Side-chain swaps in a minibinder against a clostridial sigma subunit

The target is RNA polymerase subunit sigma from Clostridium, possibly a single domain of it.

Target sequence: MRNNKYIEALLYNYNRNKVDIKNMKLDLEVLENDYQGVGAIVYEERTQATNAFTSSVENEIIRRDEKIIKLRNDIRLKEIEVQKIDNIVESLSDKEQQFIRLKYFEKNTHNQISEKIDISFDYINEYRLKTLNKISRFILE

Starting binder sequence: HIDKDAVIQILRANLSDYRAYLVKIQKKVADAAKDGDEKKRKHYERRAKKVEGWIAETAQELKEALAQ

Modelled complex:
Amino acid sequence: MRNNKYIEALLYNYNRNKVDIKNMKLDLEVLENDYQGVGAIVYEERTQATNAFTSSVENEIIRRDEKIIKLRNDIRLKEIEVQKIDNIVESLSDKEQQFIRLKYFEKNTHNQISEKIDISFDYINEYRLKTLNKISRFILE
Amino acid sequence: HIDKDAVIQILRANLSDYRAYLVKIQKKVADAAKDGDEKKRKHYERRAKKVEGWIAETAQELKEALAQ
Repeated sequence: MRNNKYIEALLYNYNRNKVDIKNMKLDLEVLENDYQGVGAIVYEERTQATNAFTSSVENEIIRRDEKIIKLRNDIRLKEIEVQKIDNIVESLSDKEQQFIRLKYFEKNTHNQISEKIDISFDYINEYRLKTLNKISRFILE
Repeated sequence: HIDKDAVIQILRANLSDYRAYLVKIQKKVADAAKDGDEKKRKHYERRAKKVEGWIAETAQELKEALAQ
């Protein structure tokens, strides 16, 4: 049960991570467009500029390169996390999938869940623990 | 990399669900005691103690997560 907090955090963040990926891809597009524009300006001005100006612009390009690489890596890591959750959820029974969506993706209370699916309110926590244990076996591989 | 904010929110949500459940169980204990139904009273008392255990564990985990 000690890995359940890690698994629950991944499930809890599923929809937020999907939105974050979309927004980070937009941020990447902005950085990539700025990088292309700055690179073109540096080339033209290097033929006519002082060393101090050229050094300042070159440092800016390096800084932007580092941001682009980090952002691409961060996007890919989030995509991998989301894909792992998708694969695991697809392996569950229909009832287990519905429970995970209601509990973690839609963030319903146990009262609300017992009204929507055929699980007694008295046994929802045991059902949750059983489902999380099943999920933990897939992640440990 | 565990998202501490997500863990804190999950712990709070689970704790809230357990406390709501405990209130319902405690009412069932009281009703069974009022009815003289000793078998039901003992059943719900055992459930209450189990839920109190979940609350205590979850509250401790929350305290630890917030202390970081």

All structures and binding effects described here are computed predictions, and none has been measured.

The variant A13F+N14D+D17E ranks better than the starting binder. Ala13 has no steady partner, whereas Phe13 lies against target Asn108 and Thr109. Asp14 replaces a hydrogen bond to target Lys103 with salt bridges to Lys103 and Arg128. Glu17 gives up its predecessor's bridge to Lys103 but reaches target Thr109, Phe121 and the Asn111 backbone while keeping hold of His110. Added nonpolar contact and reach plausibly help, though no swap is isolated. This variant becomes the running best.

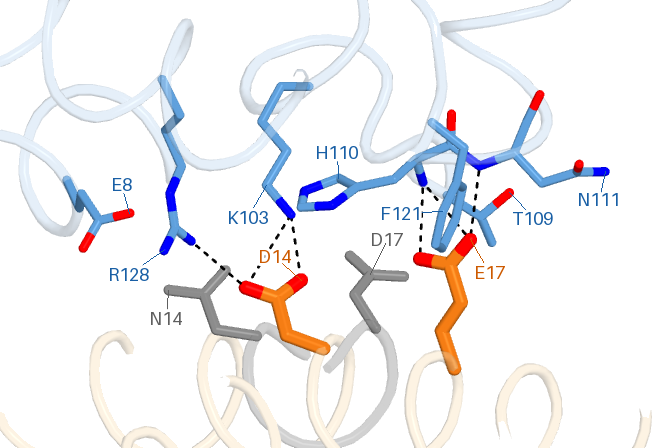
D17E and N14D near target Lys103, His110, Asn111 and Arg128, with old side chains gray, new ones orange and target residues blue. These views use one predicted model apiece and draw its polar contacts as dashes; the text follows the consensus of the predictions, so the two can differ.

Adding K4L is favored by the calculation, and the swap is kept. Neither lysine nor leucine at this first-helix position steadily touches the target, and binder Asp14 loses its bridge to target Arg128, so the contacts do not explain the gain.

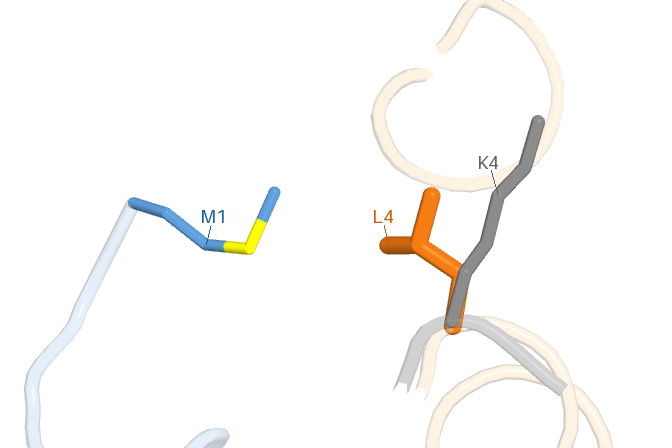
K4L with target Met1.

F13W+E17T+E61M ranks about level with the running best, which stays. The binder shifts, and Trp13 meets target Tyr12, Lys103 and Lys107 instead of Asn108 and Thr109. The short Thr17 retains only target His110, while Met61, in the second helix, trades a salt bridge with target Lys5 for packing along Met1, Arg2 and Lys5. New nonpolar contact may offset the lost polar bonds.

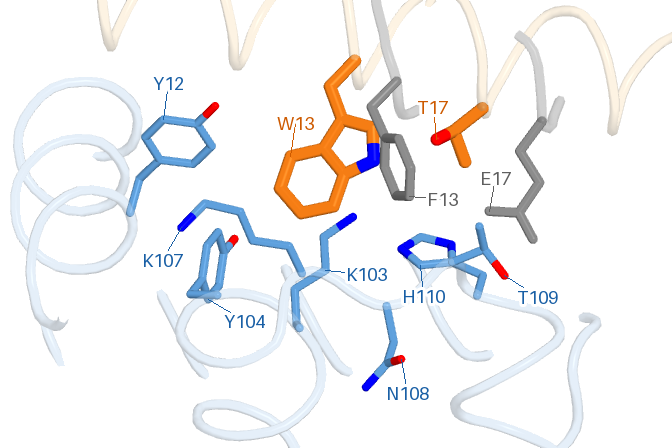
F13W and E17T with target Tyr12, Lys103, Lys107, Asn108, Thr109 and His110.

The calculation strongly disfavors L4I+A6L+F13L. Position 4 still has no steady partner. Leu6 keeps target Ala9 but loses Tyr12, and Leu13 leaves target Asn108 and Thr109, only grazing Tyr12. The binder moves, and its Gln9 also releases Tyr12. Crowding at position 6 or the missing ring at 13 could be responsible.

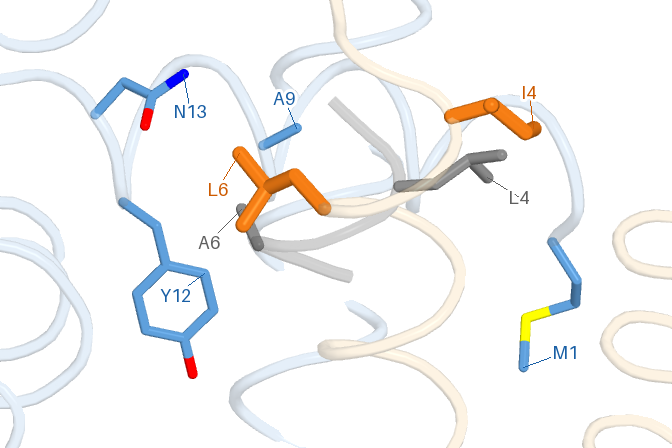
A6L and L4I with target Met1, Ala9, Tyr12 and Asn13.

Q9P+Y18F+Y21Q leaves the ranking essentially unchanged and is not adopted. Pro9 cannot make glutamine's hydrogen bond to target Tyr12. Phe18, lacking a hydroxyl, rests against target Asn125 instead of bonding to it, and leaves His110. Gln21 preserves contact with target Phe121 and bonds to the Asp122 backbone. Binder Asp14 regains target Arg128, which may offset some losses.

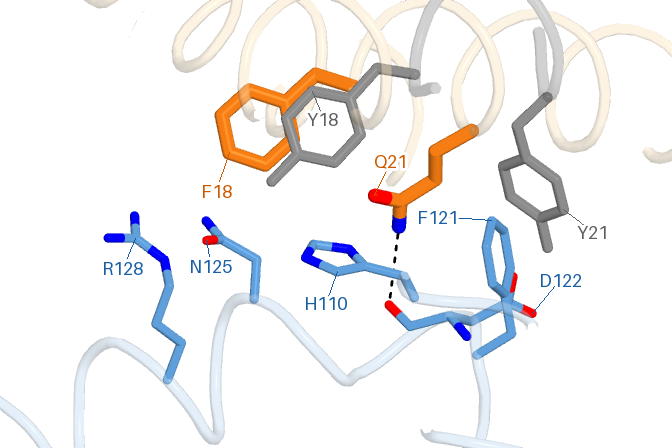
Y21Q and Y18F with target His110, Phe121, Asp122, Asn125 and Arg128.

Q9H+I10V+E61H ranks far worse than the running best. His9 loses the hydrogen bond and packing with target Tyr12, the smaller Val10 keeps Tyr12 but loses Glu8, and His61 touches target Lys5 without a salt bridge. As the binder shifts, its Asp3 and Ala6 also disengage, suggesting a loosened hold on the target's N-terminal helix.

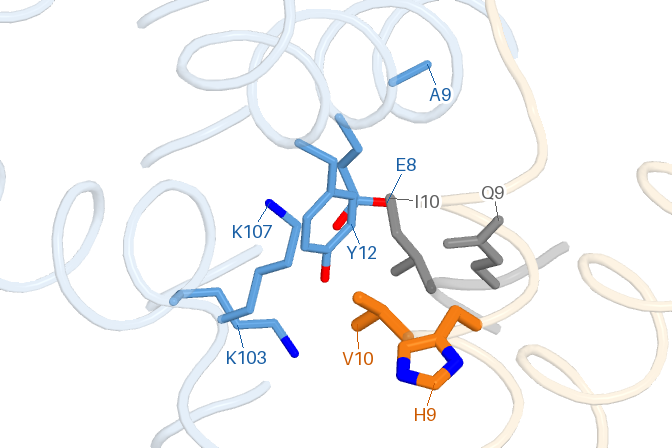
I10V and Q9H with target Glu8, Ala9, Tyr12, Lys103 and Lys107.

Q9P+E17D+V23A is strongly disfavored, and no reliable binding arrangement emerges. The swaps remove the glutamine that bonds to target Tyr12, shorten the side chain reaching target Thr109 through Asn111, and trim a valine with no steady partner. The starting binder docks with Asp17, so that residue alone is an incomplete explanation.

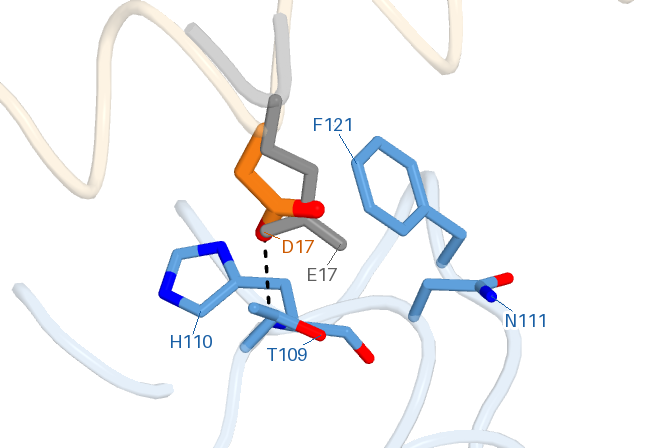
E17D with target Thr109, His110, Asn111 and Phe121.

With Y21R+E61D+Q68Y, the design ranks much worse. Arg21 still lies against target Phe121 but lacks tyrosine's hydrogen bond to Asp122. Asp61 keeps the bridge to target Lys5, and the binder's terminal position 68 remains out of steady contact. Binder Ala6 loses target Tyr12, but these modest changes hardly account for so large a drop.

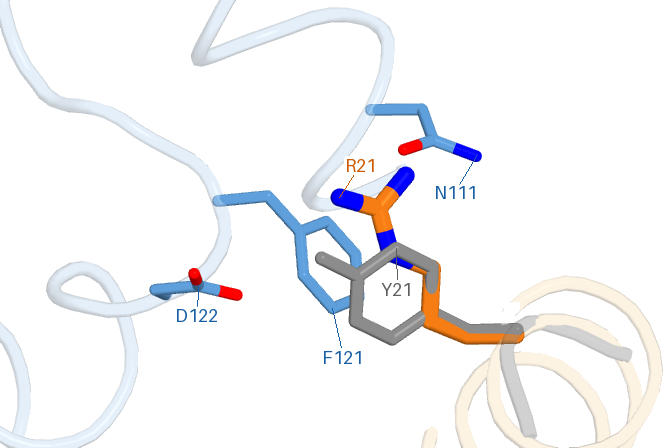
Y21R with target Asn111, Phe121 and Asp122.

Q9F+E17Q+E61Q also falls far below the running best, with the binder's placement left uncertain. Phenylalanine cannot reproduce Gln9's hydrogen bond to target Tyr12. The glutamines remove negative charge beside the target's His110 and Asn111 backbone and beside its Lys5. Weakening several polar anchors together is a plausible cause.

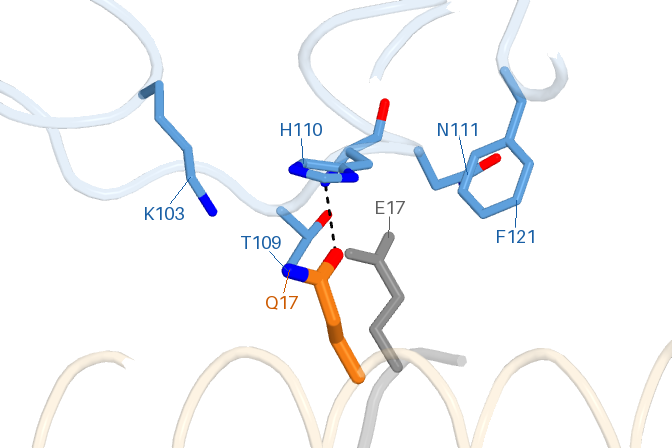
E17Q with target Lys103, Thr109, His110, Asn111 and Phe121.

D3E+A6D+Y18F is heavily disfavored by the calculation. Glu3, in the binder's opening loop, loses aspartate's hydrogen bond to target Asn13. Asp6 forms a salt bridge with target Arg16 in place of alanine's snug contact with Ala9 and Tyr12, and Phe18 again merely rests on target Asn125. The binder shifts and its Gln9 leaves Tyr12, so new salt bridges apparently cannot replace the close fit.

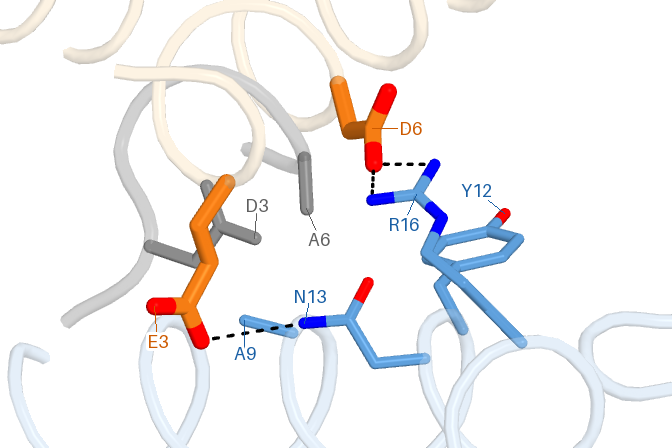
A6D and D3E with target Ala9, Tyr12, Asn13 and Arg16.

I25L+V51I+E57T ranks better and becomes the running best. Positions 25 and 57 have no steady target contact before or after, and the slightly larger Ile51 only brushes target Asp122. Elsewhere, binder Lys50 gains a salt bridge with target Glu126, and binder Glu61 adds packing against target Lys5. The benefit may be indirect, through the seating of the second helix, and cannot be assigned to one swap.

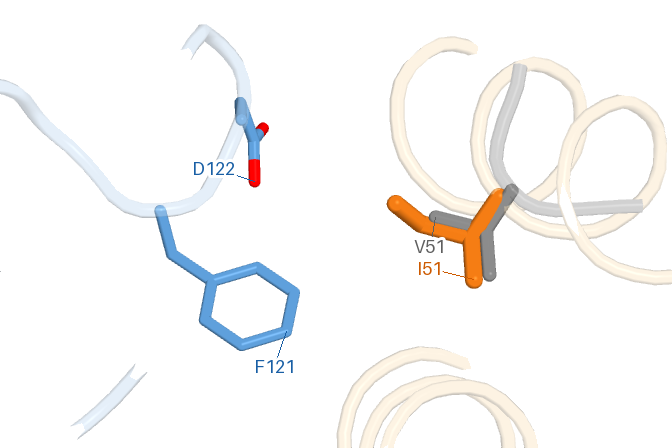
V51I with target Phe121 and Asp122.

Against this new running best, E17P+W54Y+E61D ranks far worse and yields no dependable complex. Proline tends to disrupt a helix and cannot supply Glu17's hydrogen bonds to target Thr109, His110 and Asn111. Tyrosine offers less surface than Trp54, which covers target Phe121, Asp122 and Asn125, and aspartate shortens the reach toward target Lys5. Any of these could contribute.

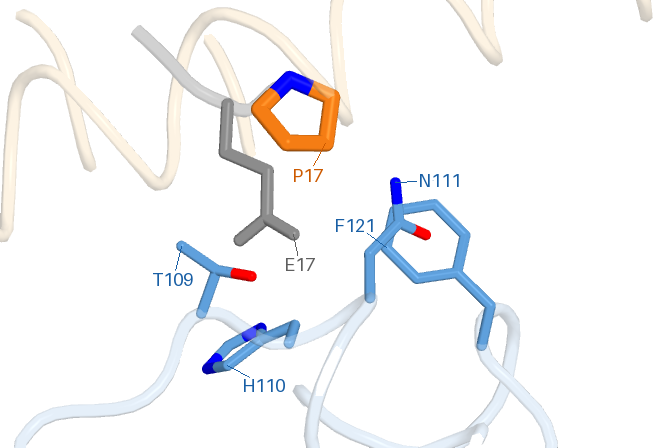
E17P with target Thr109, His110, Asn111 and Phe121.

The calculation strongly disfavors F13Y+Y21R+R47M. Tyr13 keeps target Thr109 but loses Asn108. Arg21 retains target Phe121 without tyrosine's hold on Asp122, and neutral Met47 only skims that aspartate, where arginine forms a salt bridge. Losing these polar partners of Asp122 is a likely cost.

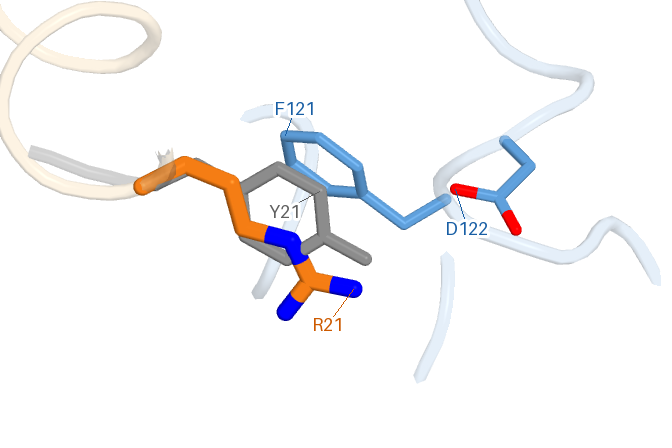
Y21R with target Phe121 and Asp122.

I10V+I51T+E61D ranks much worse than the running best. Val10 again loses target Glu8, and Thr51 gives up the faint contact with target Asp122. In the shifted complex, Asp61 leaves target Lys5 and sits near Glu8, where like charges would repel. Binder Asp3 also loses target Asn13. The shorter side chains seem to fit the target's N-terminal helix poorly.

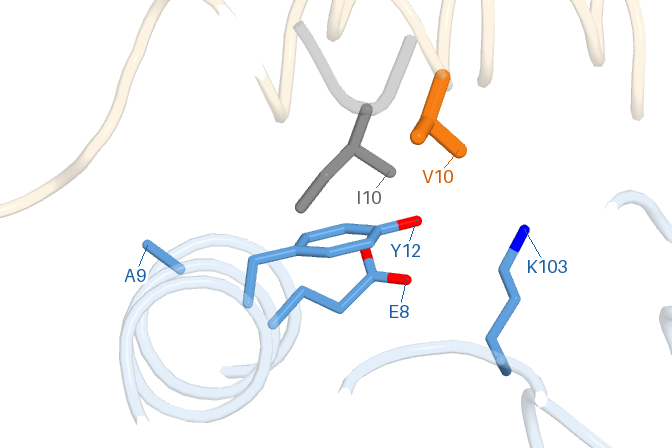
I10V with target Glu8, Ala9, Tyr12 and Lys103.

Q9P on its own is strongly disfavored. Gln9's hydrogen bond and packing with target Tyr12 vanish, binder Ala6 loses the same ring, and binder Asp3 releases target Asn13. Proline may also distort the first helix. Its cost appears to depend on context, since it is part of the level-ranking Q9P+Y18F+Y21Q on an earlier background.

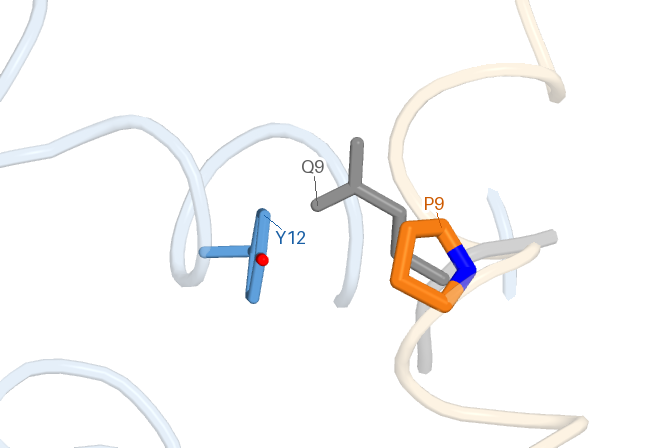
Q9P with target Tyr12.

L11Q+E17K+E64Q ranks far worse, and the calculation finds no convincing placement. Leu11 only grazes target Lys5 and Glu64 has no steady partner, whereas Glu17 accepts hydrogen bonds from the target's His110 and Asn111 backbone. Lysine's positive amine cannot do that, making the charge reversal a likely but unisolated cause.

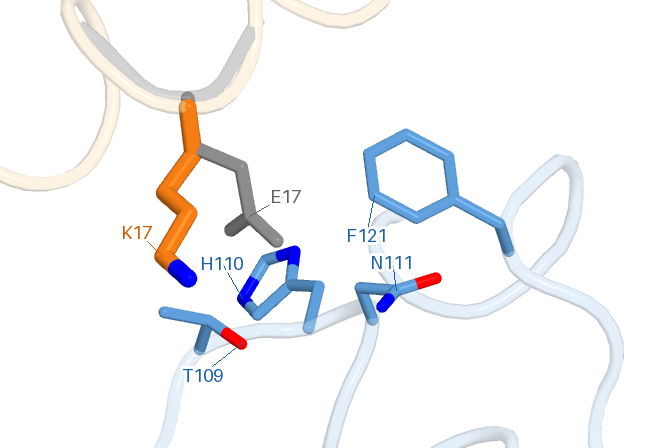
E17K, overlaid on the earlier design's pose, with target Thr109, His110, Asn111 and Phe121.

A6S+F13K+E17L is likewise strongly disfavored, without a trustworthy bound structure. Serine brings polarity to alanine's place against target Ala9 and Tyr12, lysine replaces the ring lying on target Asn108 and Thr109, and leucine cannot make Glu17's hydrogen bonds. Each site plausibly receives the less suitable chemistry.

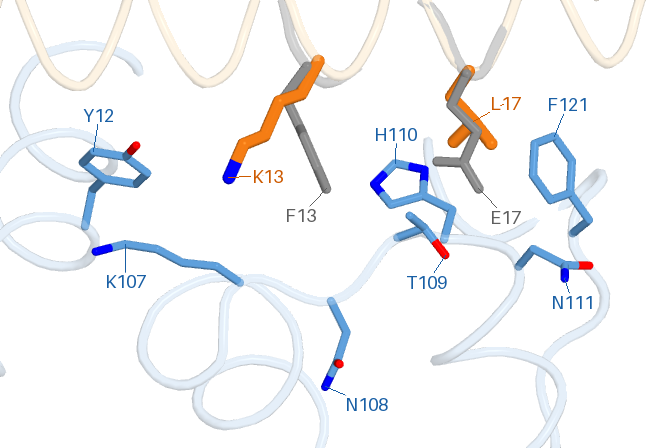
E17L and F13K, overlaid on the earlier design's pose, with target Tyr12, Asn108, Thr109, His110, Asn111 and Phe121.

The best design overall carries K4L+A13F+N14D+D17E+I25L+V51I+E57T. It ranks far better than the start, and its interface is predicted with confidence.

Final binder sequence: HIDLDAVIQILRFDLSEYRAYLVKLQKKVADAAKDGDEKKRKHYERRAKKIEGWIATTAQELKEALAQ

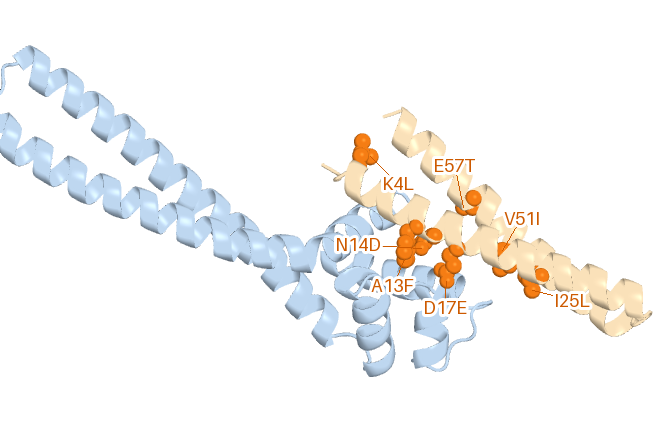
The final complex, with the target pale blue, the binder pale orange and side chains that differ from the start as orange spheres.

The predictions favor a binder that holds the following parts of this target together, although most evidence comes from combined swaps. Along the target's N-terminal helix, they favor a small Ala6 against Ala9 and Tyr12, with binder Gln9 bonding to Tyr12 and binder Ile10 spanning Glu8 and Tyr12. Binder Asp3 and Glu61 supply acidic partners for target Asn13 and Lys5. Around target Lys103 through Asn111, the preferred binder set is aromatic Phe13, acidic Asp14 and a long hydrogen-bond acceptor, Glu17, with Tyr18 against target His110. At target Phe121 through Glu126, binder Tyr21 and Trp54 provide aromatic cover, while binder Arg47 and Lys50 pair with target Asp122 and Glu126.

The calculation disfavors proline alone at binder position 9, and every tested combination containing a replacement for Ala6, valine at 10, arginine at 21 or aspartate at 61. Replacing Glu17 accompanies a large drop except in the variant pairing threonine with Trp13 and Met61. Positions with little or no target contact also deserve attention, since K4L and I25L+V51I+E57T both improve the predicted ranking.